Our target is a bacterial NadR/Ttd14 AAA domain-containing protein: MSAGEKRVLRVALFGTESTGKSSLAEKLAGHFGEPWSREYVREFWDEHGATIRGGDLDAIARGQVAGEDAAAAQAKRVVFHDTELLTNVLWADLLFPGECPAWVRTEAEARSRRMDVYLLCAADVPFAEDPQRVFRDDVERQRSAALWRRTLEERGLRFVEISGGWAEREARAIAAVAELLAK

And here is the 67-residue minibinder we start from: SLREDLERYRQNIREALDRGYEVSLSDIAFFILLMENKYPDTEENQALFQEFRETAMEIMREAARRQ

Co-folded model of the target and the binder:
């Protein structure tokens, strides 16, 4: 990229909510003074009587895309996405088997290729620091990280693993983004 | 057993939501994936997974109404 021309760096946060993924996305956006997009399914939930069916997957994915694109359009140097369409495909296939629309799969693959980096948020936060954790078994937490990592690895997608305590995670994520911005 | 693991997870979801913490659809989906890898793919277990999908969504819906 030439010195006089800049494009928006696209950073996706990836992992389960118990890893503090959404909070980290908000903190990164605040630190860099740049926009972020929230996971749309929560907004859909609130607007539709807290009910989600397989037939809603199309509208949820459209909302996710719209939110990502709106945030990217407002960005000057970097945009942070709290989740992205691969995440939608993942939970749709597990919660609503057989119902994920084909276009959502196609769009998820295409959009993942445009992400400059994924921040893979590991599930290694100690139980005492995360009282909302649903599992207590370290094996299950390790398998969680492995499954999310495998999703990215199988696609050859660029990622940085984010782990450790909350302060360490924030510092690591800031450093990773700052390094990419300096290139 | 699968039934016991599913009931324990439902209880943990309810406790987390009652304390005001978030539980995402991805968290629930991931739990299903782990349980599918742990237990054999039998007709009985598939019925337990389907029941779990339905009841987990109801718990999330109830918590949203209270907030």
């Amino acid at each position: 990229m030439s010195a006089g021309e800049k494009r928006v760096l696209r950073v996706a946060l990836f992992g389960t909510e118990s890893t503090g993924k959404s909070s980290l996305a908000e903190k990164l956006a605040g630190h860099f003074g740049e926009p972020w997009s929230r996971e749309y399914v929560r907004e859909f939930w609130d607007e539709h009587g807290a009910t989600i069916r397989g037939g809603d997957l199309d509208a949820i994915a459209r909302g996710q895309v719209a939110g990502e694109d709106a945030a990217a359009a407002q960005a000057k140097r970097v945009v942070f996405h709290d989740t992205e369409l691969l995440t939608n495909v993942l939970w749709a296939d597990l919660l609503f088997p057989g119902e994920c629309p084909a276009w959502v799969r196609t769009e998820a693959e295409a959009r993942s290729r445009r992400m400059d980096v994924y921040l893979l948020c590991a599930a290694d936060v100690p139980f005492a620091e995360d009282p909302q954790r649903v599992f207590r078994d370290d094996v299950e937490r390790q398998r969680s990280a492995a499954l999310w990592r495998r999703t990215l690895e199988e696609r050859g997608l660029r990622f940085v693993e984010i782990s450790g305590g909350w302060a360490e995670r924030e510092a690591r994520a800031i450093a990773a983004v700052a390094e990419l911005l300096a290139k | 057993s699968l039934r016991e693991d599913l009931e324990r997870y439902r209880q943990n979801i309810r406790e987390a939501l009652d304390r005001g913490y978030e539980v995402s659809l991805s968290d629930i989906a991931f739990f299903i994936l782990l349980m599918e890898n742990k237990y054999p793919d039998t007709e009985e277990n598939q019925a337990l997974f389907q029941e779990f999908r339905e009841t987990a969504m109801e718990i999330m819906r109830e918590a949203a109404r209270r907030q």

Let's look at the site. The binder's second helix lies against a hydrophobic surface formed by the target's Trp91, Leu94, Leu95, Leu147 and Trp148, beside the polar Thr16 and Glu17. Its first helix meets a target loop carrying Val134 and Phe135, and its third reaches from the target's Pro97 to Trp45 and Ala50. All the structures and binding outcomes here come from computation, not from measurement.

We begin in the binder's second helix, changing leucine 33 to isoleucine and leucine 34 to valine. Leu33 rests against the target's Leu94 and Leu147, and Leu34 against its Phe135, Glu140 and Arg143. The pair is predicted to weaken binding, so we keep the starting design. The variant cannot be placed reliably on the target. Both new side chains branch close to the backbone, which may suit a helix poorly, but we cannot separate their effects.

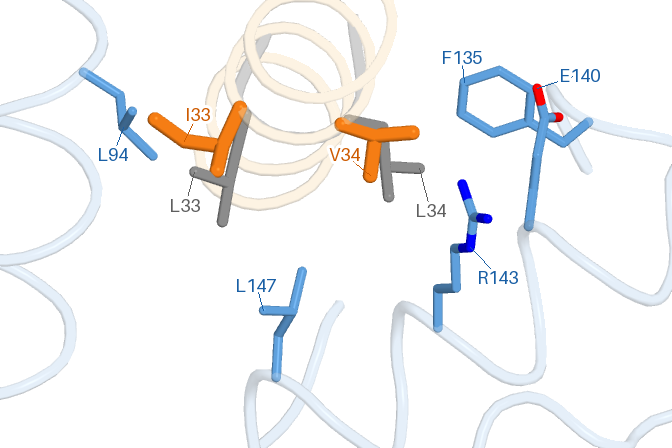
Leucine 33 to isoleucine and leucine 34 to valine, overlaid on the earlier pose, with old side chains gray, new ones orange, and target Leu94, Phe135, Glu140, Arg143 and Leu147 blue. Throughout, dashed lines are the polar contacts of just the one model drawn; a bond that most other predictions lack is treated as absent in the text.

Further along that helix, we change glutamate 36 to histidine. The glutamate only grazes the target's Leu94. Predicted affinity is about the same, and the replacement is not kept. The histidine finds no lasting partner, suggesting that this position contributes little.

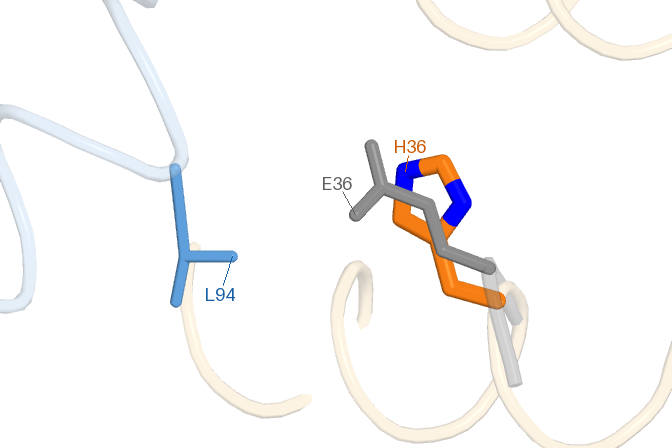
Glutamate 36 to histidine, beside target Leu94.

Now we change leucine 33 to tyrosine, alone, where the binder meets the target's Leu94 and Leu147. This is predicted to strengthen binding, and it becomes the best design so far. Tyr33 keeps both contacts and adds a hydrogen bond to the target's Arg150, although binder Asp27 loses one to target Thr16. Tyrosine plausibly suits the edge of a hydrophobic patch, offering a ring to the leucines and a hydroxyl to their polar neighbor.

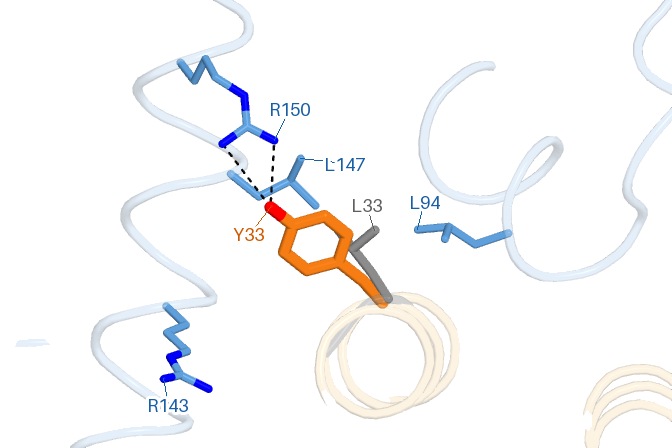
Leucine 33 to tyrosine, among target Leu94, Arg143, Leu147 and Arg150.

Near the start of the second helix, we change leucine 25 to glutamine. The leucine sits against the target's Trp91 and Leu95. Predicted affinity is much lower, and the leucine stays. No dependable pose emerges, but a likely cost is burying an amide against nonpolar groups that cannot replace its hydrogen bonds to water.

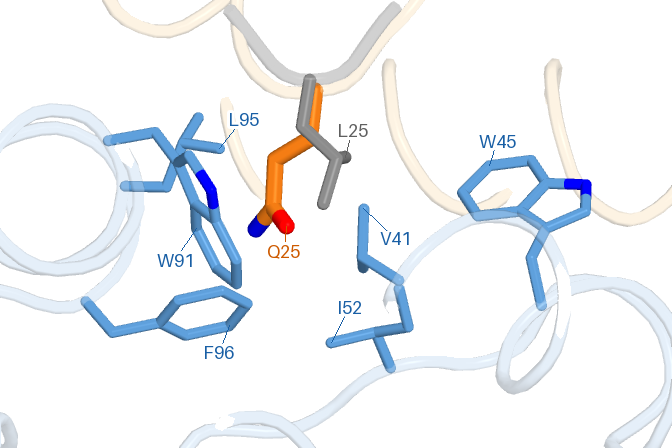
Leucine 25 to glutamine, overlaid on the earlier pose, near target Val41, Trp45, Trp91 and Leu95.

The next trial combines aspartate 27 to glutamate with arginine 53 to tyrosine. Asp27, in the second helix, lightly brushes the target's Thr16 through Ser18, Gln132, Val134 and Phe135. Arg53, in the third, hydrogen bonds to the backbone of target Leu94 and lies along Leu95 and Pro97. Together they are predicted to weaken binding greatly, and both are dropped. The binder's placement becomes uncertain. Losing arginine's hydrogen bond could matter, as could lengthening the acid, and this trial cannot tell us which.

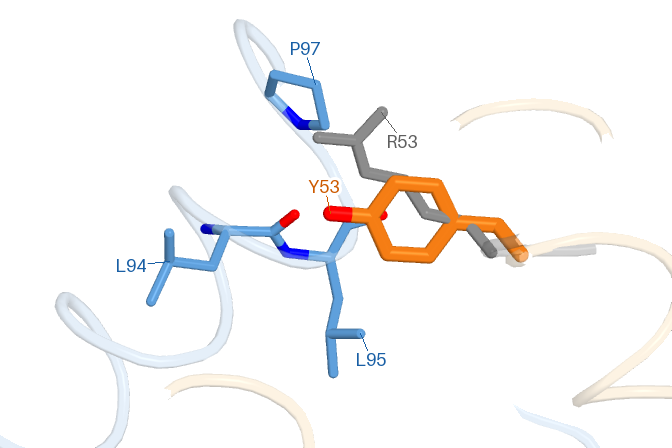
Arginine 53 to tyrosine, overlaid on the earlier pose, with target Leu94, Leu95 and Pro97.

In the loop between the binder's first two helices, we change tyrosine 21 to glutamate. The tyrosine leans on the target's Pro131 and Gln132. Predicted affinity hardly moves, so we keep Tyr21. The glutamate just skims Pro131, while binder Asp27 gains a hydrogen bond to Gln132. Perhaps the ring contributes little, or the new bond offsets its loss.

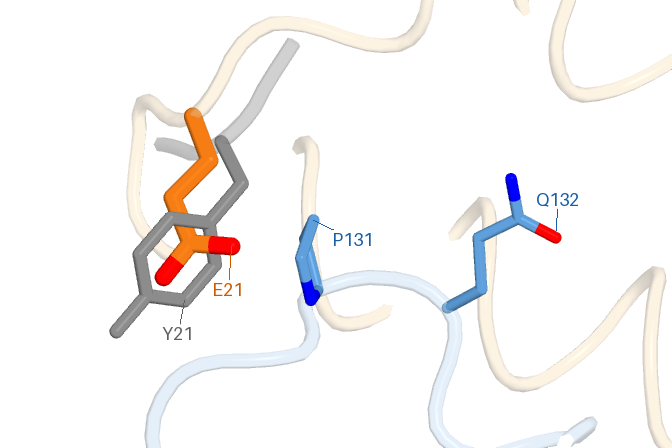
Tyrosine 21 to glutamate, beside target Pro131 and Gln132.

Back in the second helix, we change alanine 29 to phenylalanine and isoleucine 32 to tyrosine. Ala29 nestles among the target's Trp91, Leu94 and Leu95, and Ile32 touches that same Leu94. Predicted affinity is far lower, and neither replacement survives. There is no trustworthy pose to inspect. Crowding is a reasonable guess, since a ring needs much more room than alanine's methyl group, though either replacement could be responsible.

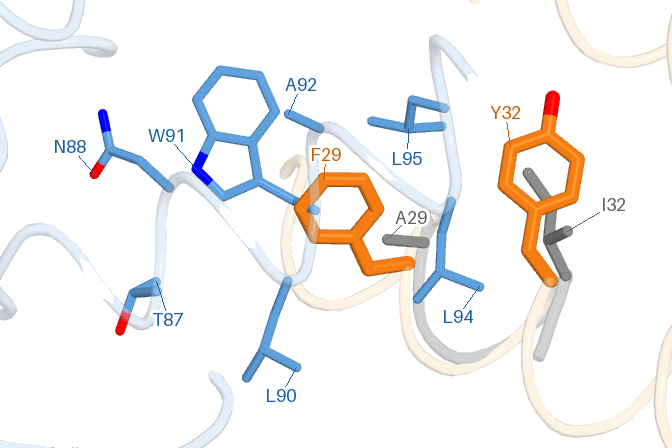
Alanine 29 to phenylalanine and isoleucine 32 to tyrosine, overlaid on the earlier pose, around target Trp91, Leu94 and Leu95.

Over in the third helix, we change methionine 60 to arginine, at a contact with the target's Trp45. Predicted binding is essentially unchanged, and methionine remains. The arginine still meets Trp45 and also reaches target Ala50, so its long hydrocarbon stem probably stands in for methionine.

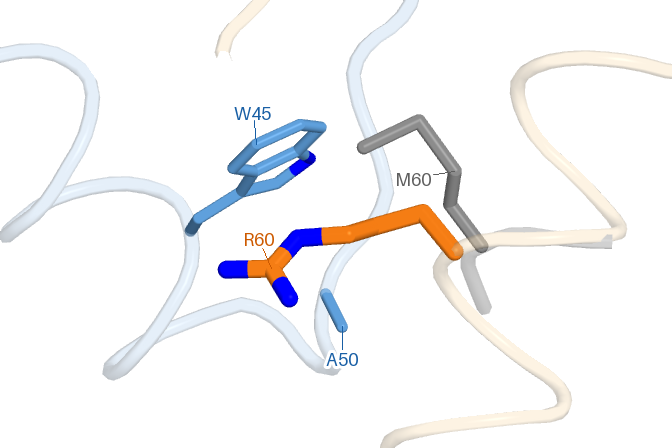
Methionine 60 to arginine, with target Trp45 and Ala50.

Next comes a charge reversal in the binder's loop, glutamate 22 to lysine. Glu22 forms a salt bridge with the target's Arg42, and its backbone hydrogen bonds to target Gln132. Predicted affinity stays about level, and we retain the glutamate. Both interactions disappear, and the lysine puts a positive charge near Arg42. These contacts don't explain the indifference, though water may screen the charges.

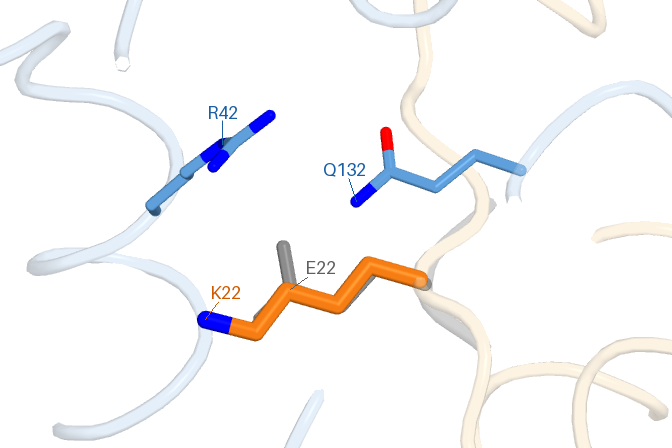
Glutamate 22 to lysine, near target Arg42 and Gln132.

Now we pair isoleucine 28 to valine, in the second helix, with arginine 61 to phenylalanine, in the third. Ile28 contacts the target's Leu95, and Arg61 its Ala50. Predicted affinity is higher, and both replacements enter the best design so far. Val28 still touches Leu95, while Phe61 spreads across the target's Trp45, Gly49, Ala50 and Thr51. That broader aromatic packing is an appealing explanation, but neither replacement is tested alone.

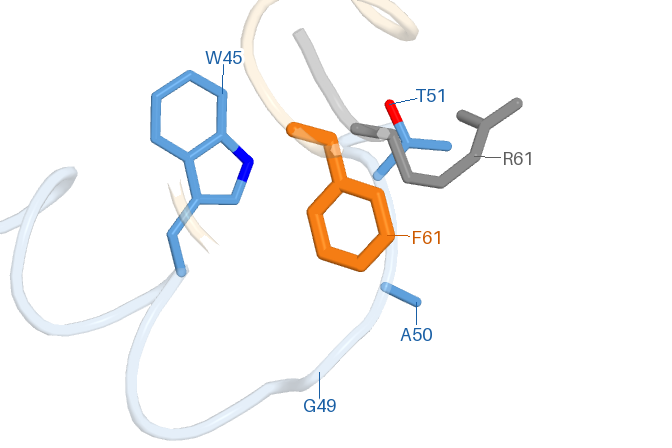
Arginine 61 to phenylalanine, with target Trp45, Gly49, Ala50 and Thr51.

We then change leucine 25 to glutamate. This binder leucine now contacts the target's Val41, Trp45, Trp91 and Leu95. The replacement is predicted to weaken binding sharply, and we discard it. As with glutamine, no well-defined complex results. A neutral polar group and a charged one both fare badly, suggesting that this pocket needs a hydrophobic occupant.

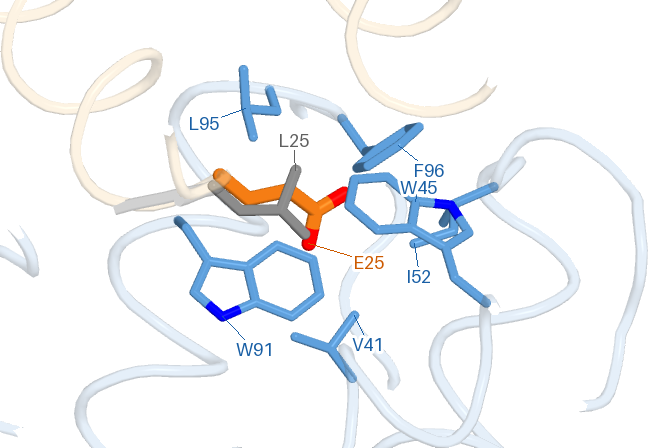
Leucine 25 to glutamate, overlaid on the earlier pose, among target Val41, Trp45, Trp91 and Leu95.

The following trial changes arginine 53 to leucine. Recall that this binder arginine lies along the target's Leu95 and Pro97 and bonds to the backbone of Leu94. Predicted affinity is much lower, so Arg53 stays. Of those contacts, leucine keeps only Leu95. It is shorter and its side chain cannot donate a hydrogen bond, so arginine's reach and polar tip probably both matter.

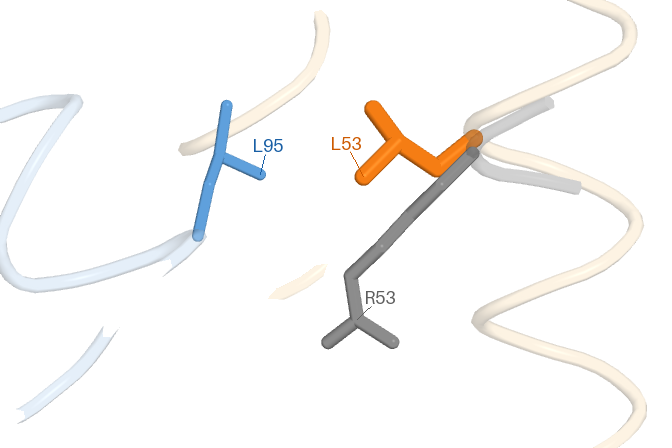
Arginine 53 to leucine, with the old binder overlaid on the new pose, beside target Leu95.

Just before the second helix, we change serine 24 to phenylalanine. The serine sits against the target's Glu17. This is predicted to weaken binding, and we keep the serine. The ring touches both Glu17 and target Arg42, but binder Asp27 loses its hydrogen bond to the Glu17 backbone. Bulk may disturb this polar corner, and serine may also help cap the helix.

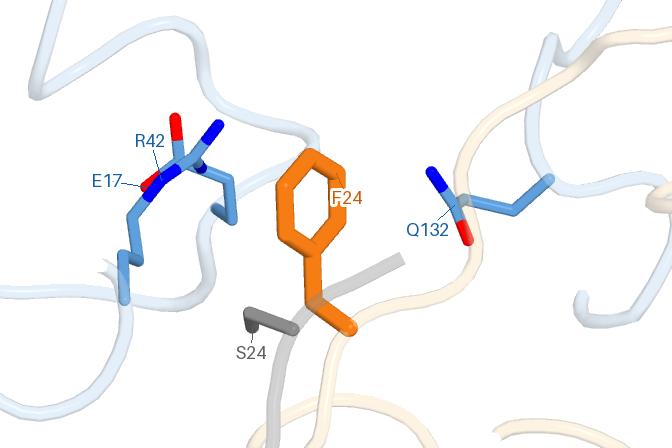
Serine 24 to phenylalanine, near target Glu17, Arg42 and Gln132.

In the first helix, we change arginine 19 to tyrosine. The arginine makes only glancing contact with the target's Asp130. Predicted affinity is far lower, and the replacement is set aside. The variant has no reliable placement, and so faint a contact doesn't explain so large an effect. Longer-range charge attraction is one possibility.

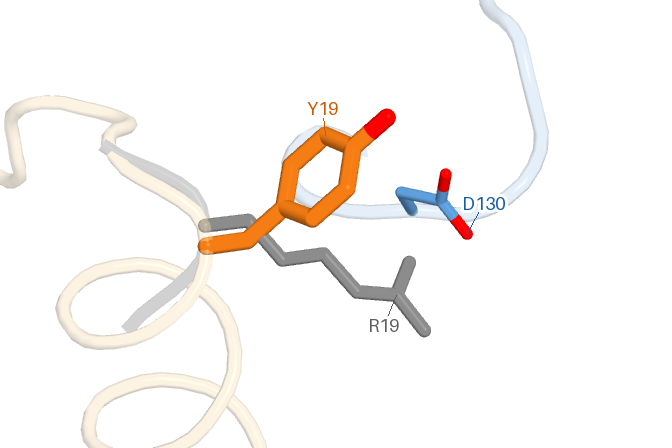
Arginine 19 to tyrosine, overlaid on the earlier pose, beside target Asp130.

Now take isoleucine 32 to leucine, in the second helix, with glutamate 58 to serine, in the third. At this stage Ile32 only brushes the target's Leu94 and Leu95, and Glu58 its Thr51. The combination is predicted to weaken binding greatly, and neither is kept. The pose is uncertain, and again the old contacts offer little explanation. Serine might destabilize the helix, but the two effects are entangled.

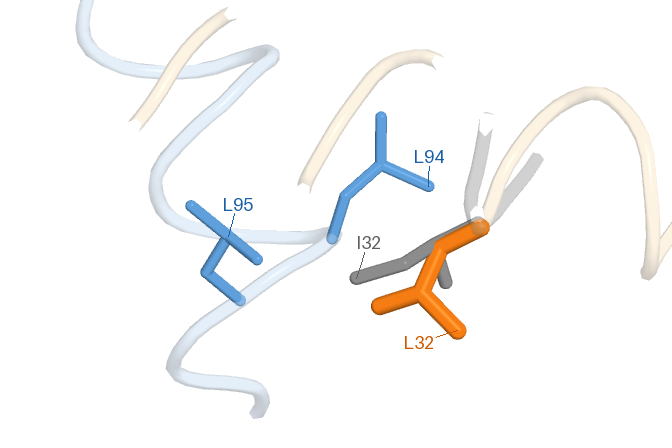
Isoleucine 32 to leucine, with target Leu94 and Leu95.

In the middle of the second helix, we change phenylalanine 30 to glutamine. The ring lies against the target's Phe135, Ser144 and Leu147. Predicted affinity is higher, and we keep the replacement. Gln30 touches the target's Thr16 and hydrogen bonds to its Ser144 and Trp148. Nearby, binder Asp27 trades a hydrogen bond to the target's Glu17 backbone for one to Gln132. The amide probably works here because a hydroxyl and an indole nitrogen are within reach as partners.

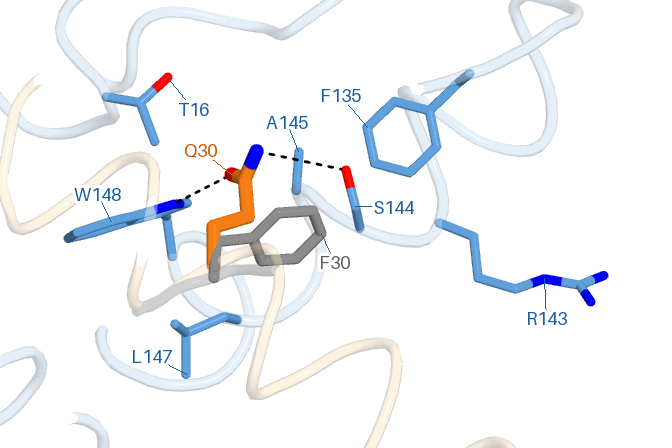
Phenylalanine 30 to glutamine, among target Thr16, Phe135, Ser144, Leu147 and Trp148.

That gives us the best design overall, carrying Val28, Gln30, Tyr33 and Phe61, with a confidently modelled interface and much higher predicted affinity than at the start: SLREDLERYRQNIREALDRGYEVSLSDVAQFIYLMENKYPDTEENQALFQEFRETAMEIMFEAARRQ

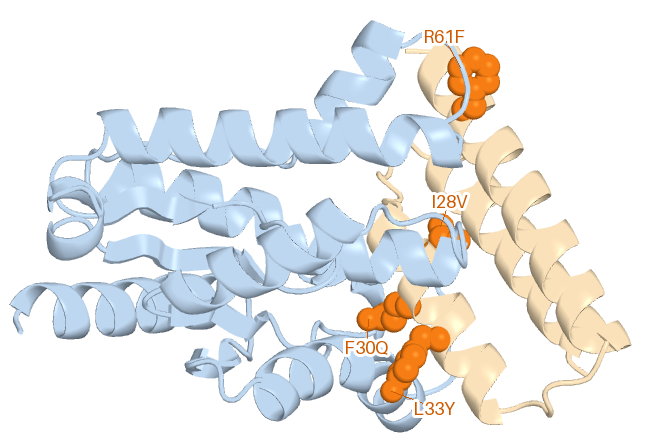
The whole final complex, with the target pale blue, the binder pale orange, and side chains that differ from the start as orange spheres.

So what does this target want from a binder? The predictions favor a hydrophobic center against its Trp91, Leu94 and Leu95, supplied by the binder's Leu25, a small Ala29, and aliphatic residues at 28 and 32. Around that center, they favor binder side chains that both pack and hydrogen bond: arginine at 53, glutamine at 30, and tyrosine at 33, although the tyrosine's bond to target Arg150 is absent from the final model. They also favor phenylalanine at binder position 61, against target Trp45, at least in company with Val28.

The replacements tried at binder positions 21, 22, 36 and 60 make little predicted difference. The predictions argue against a polar residue at 25, a bulky ring at 24, and giving up arginine at 53 or, for less clear reasons, at 19. More tentatively, because they come only in pairs, they disfavor rings at 29 and 32, branching near the backbone at 33 and 34, and leucine at 32 with serine at 58.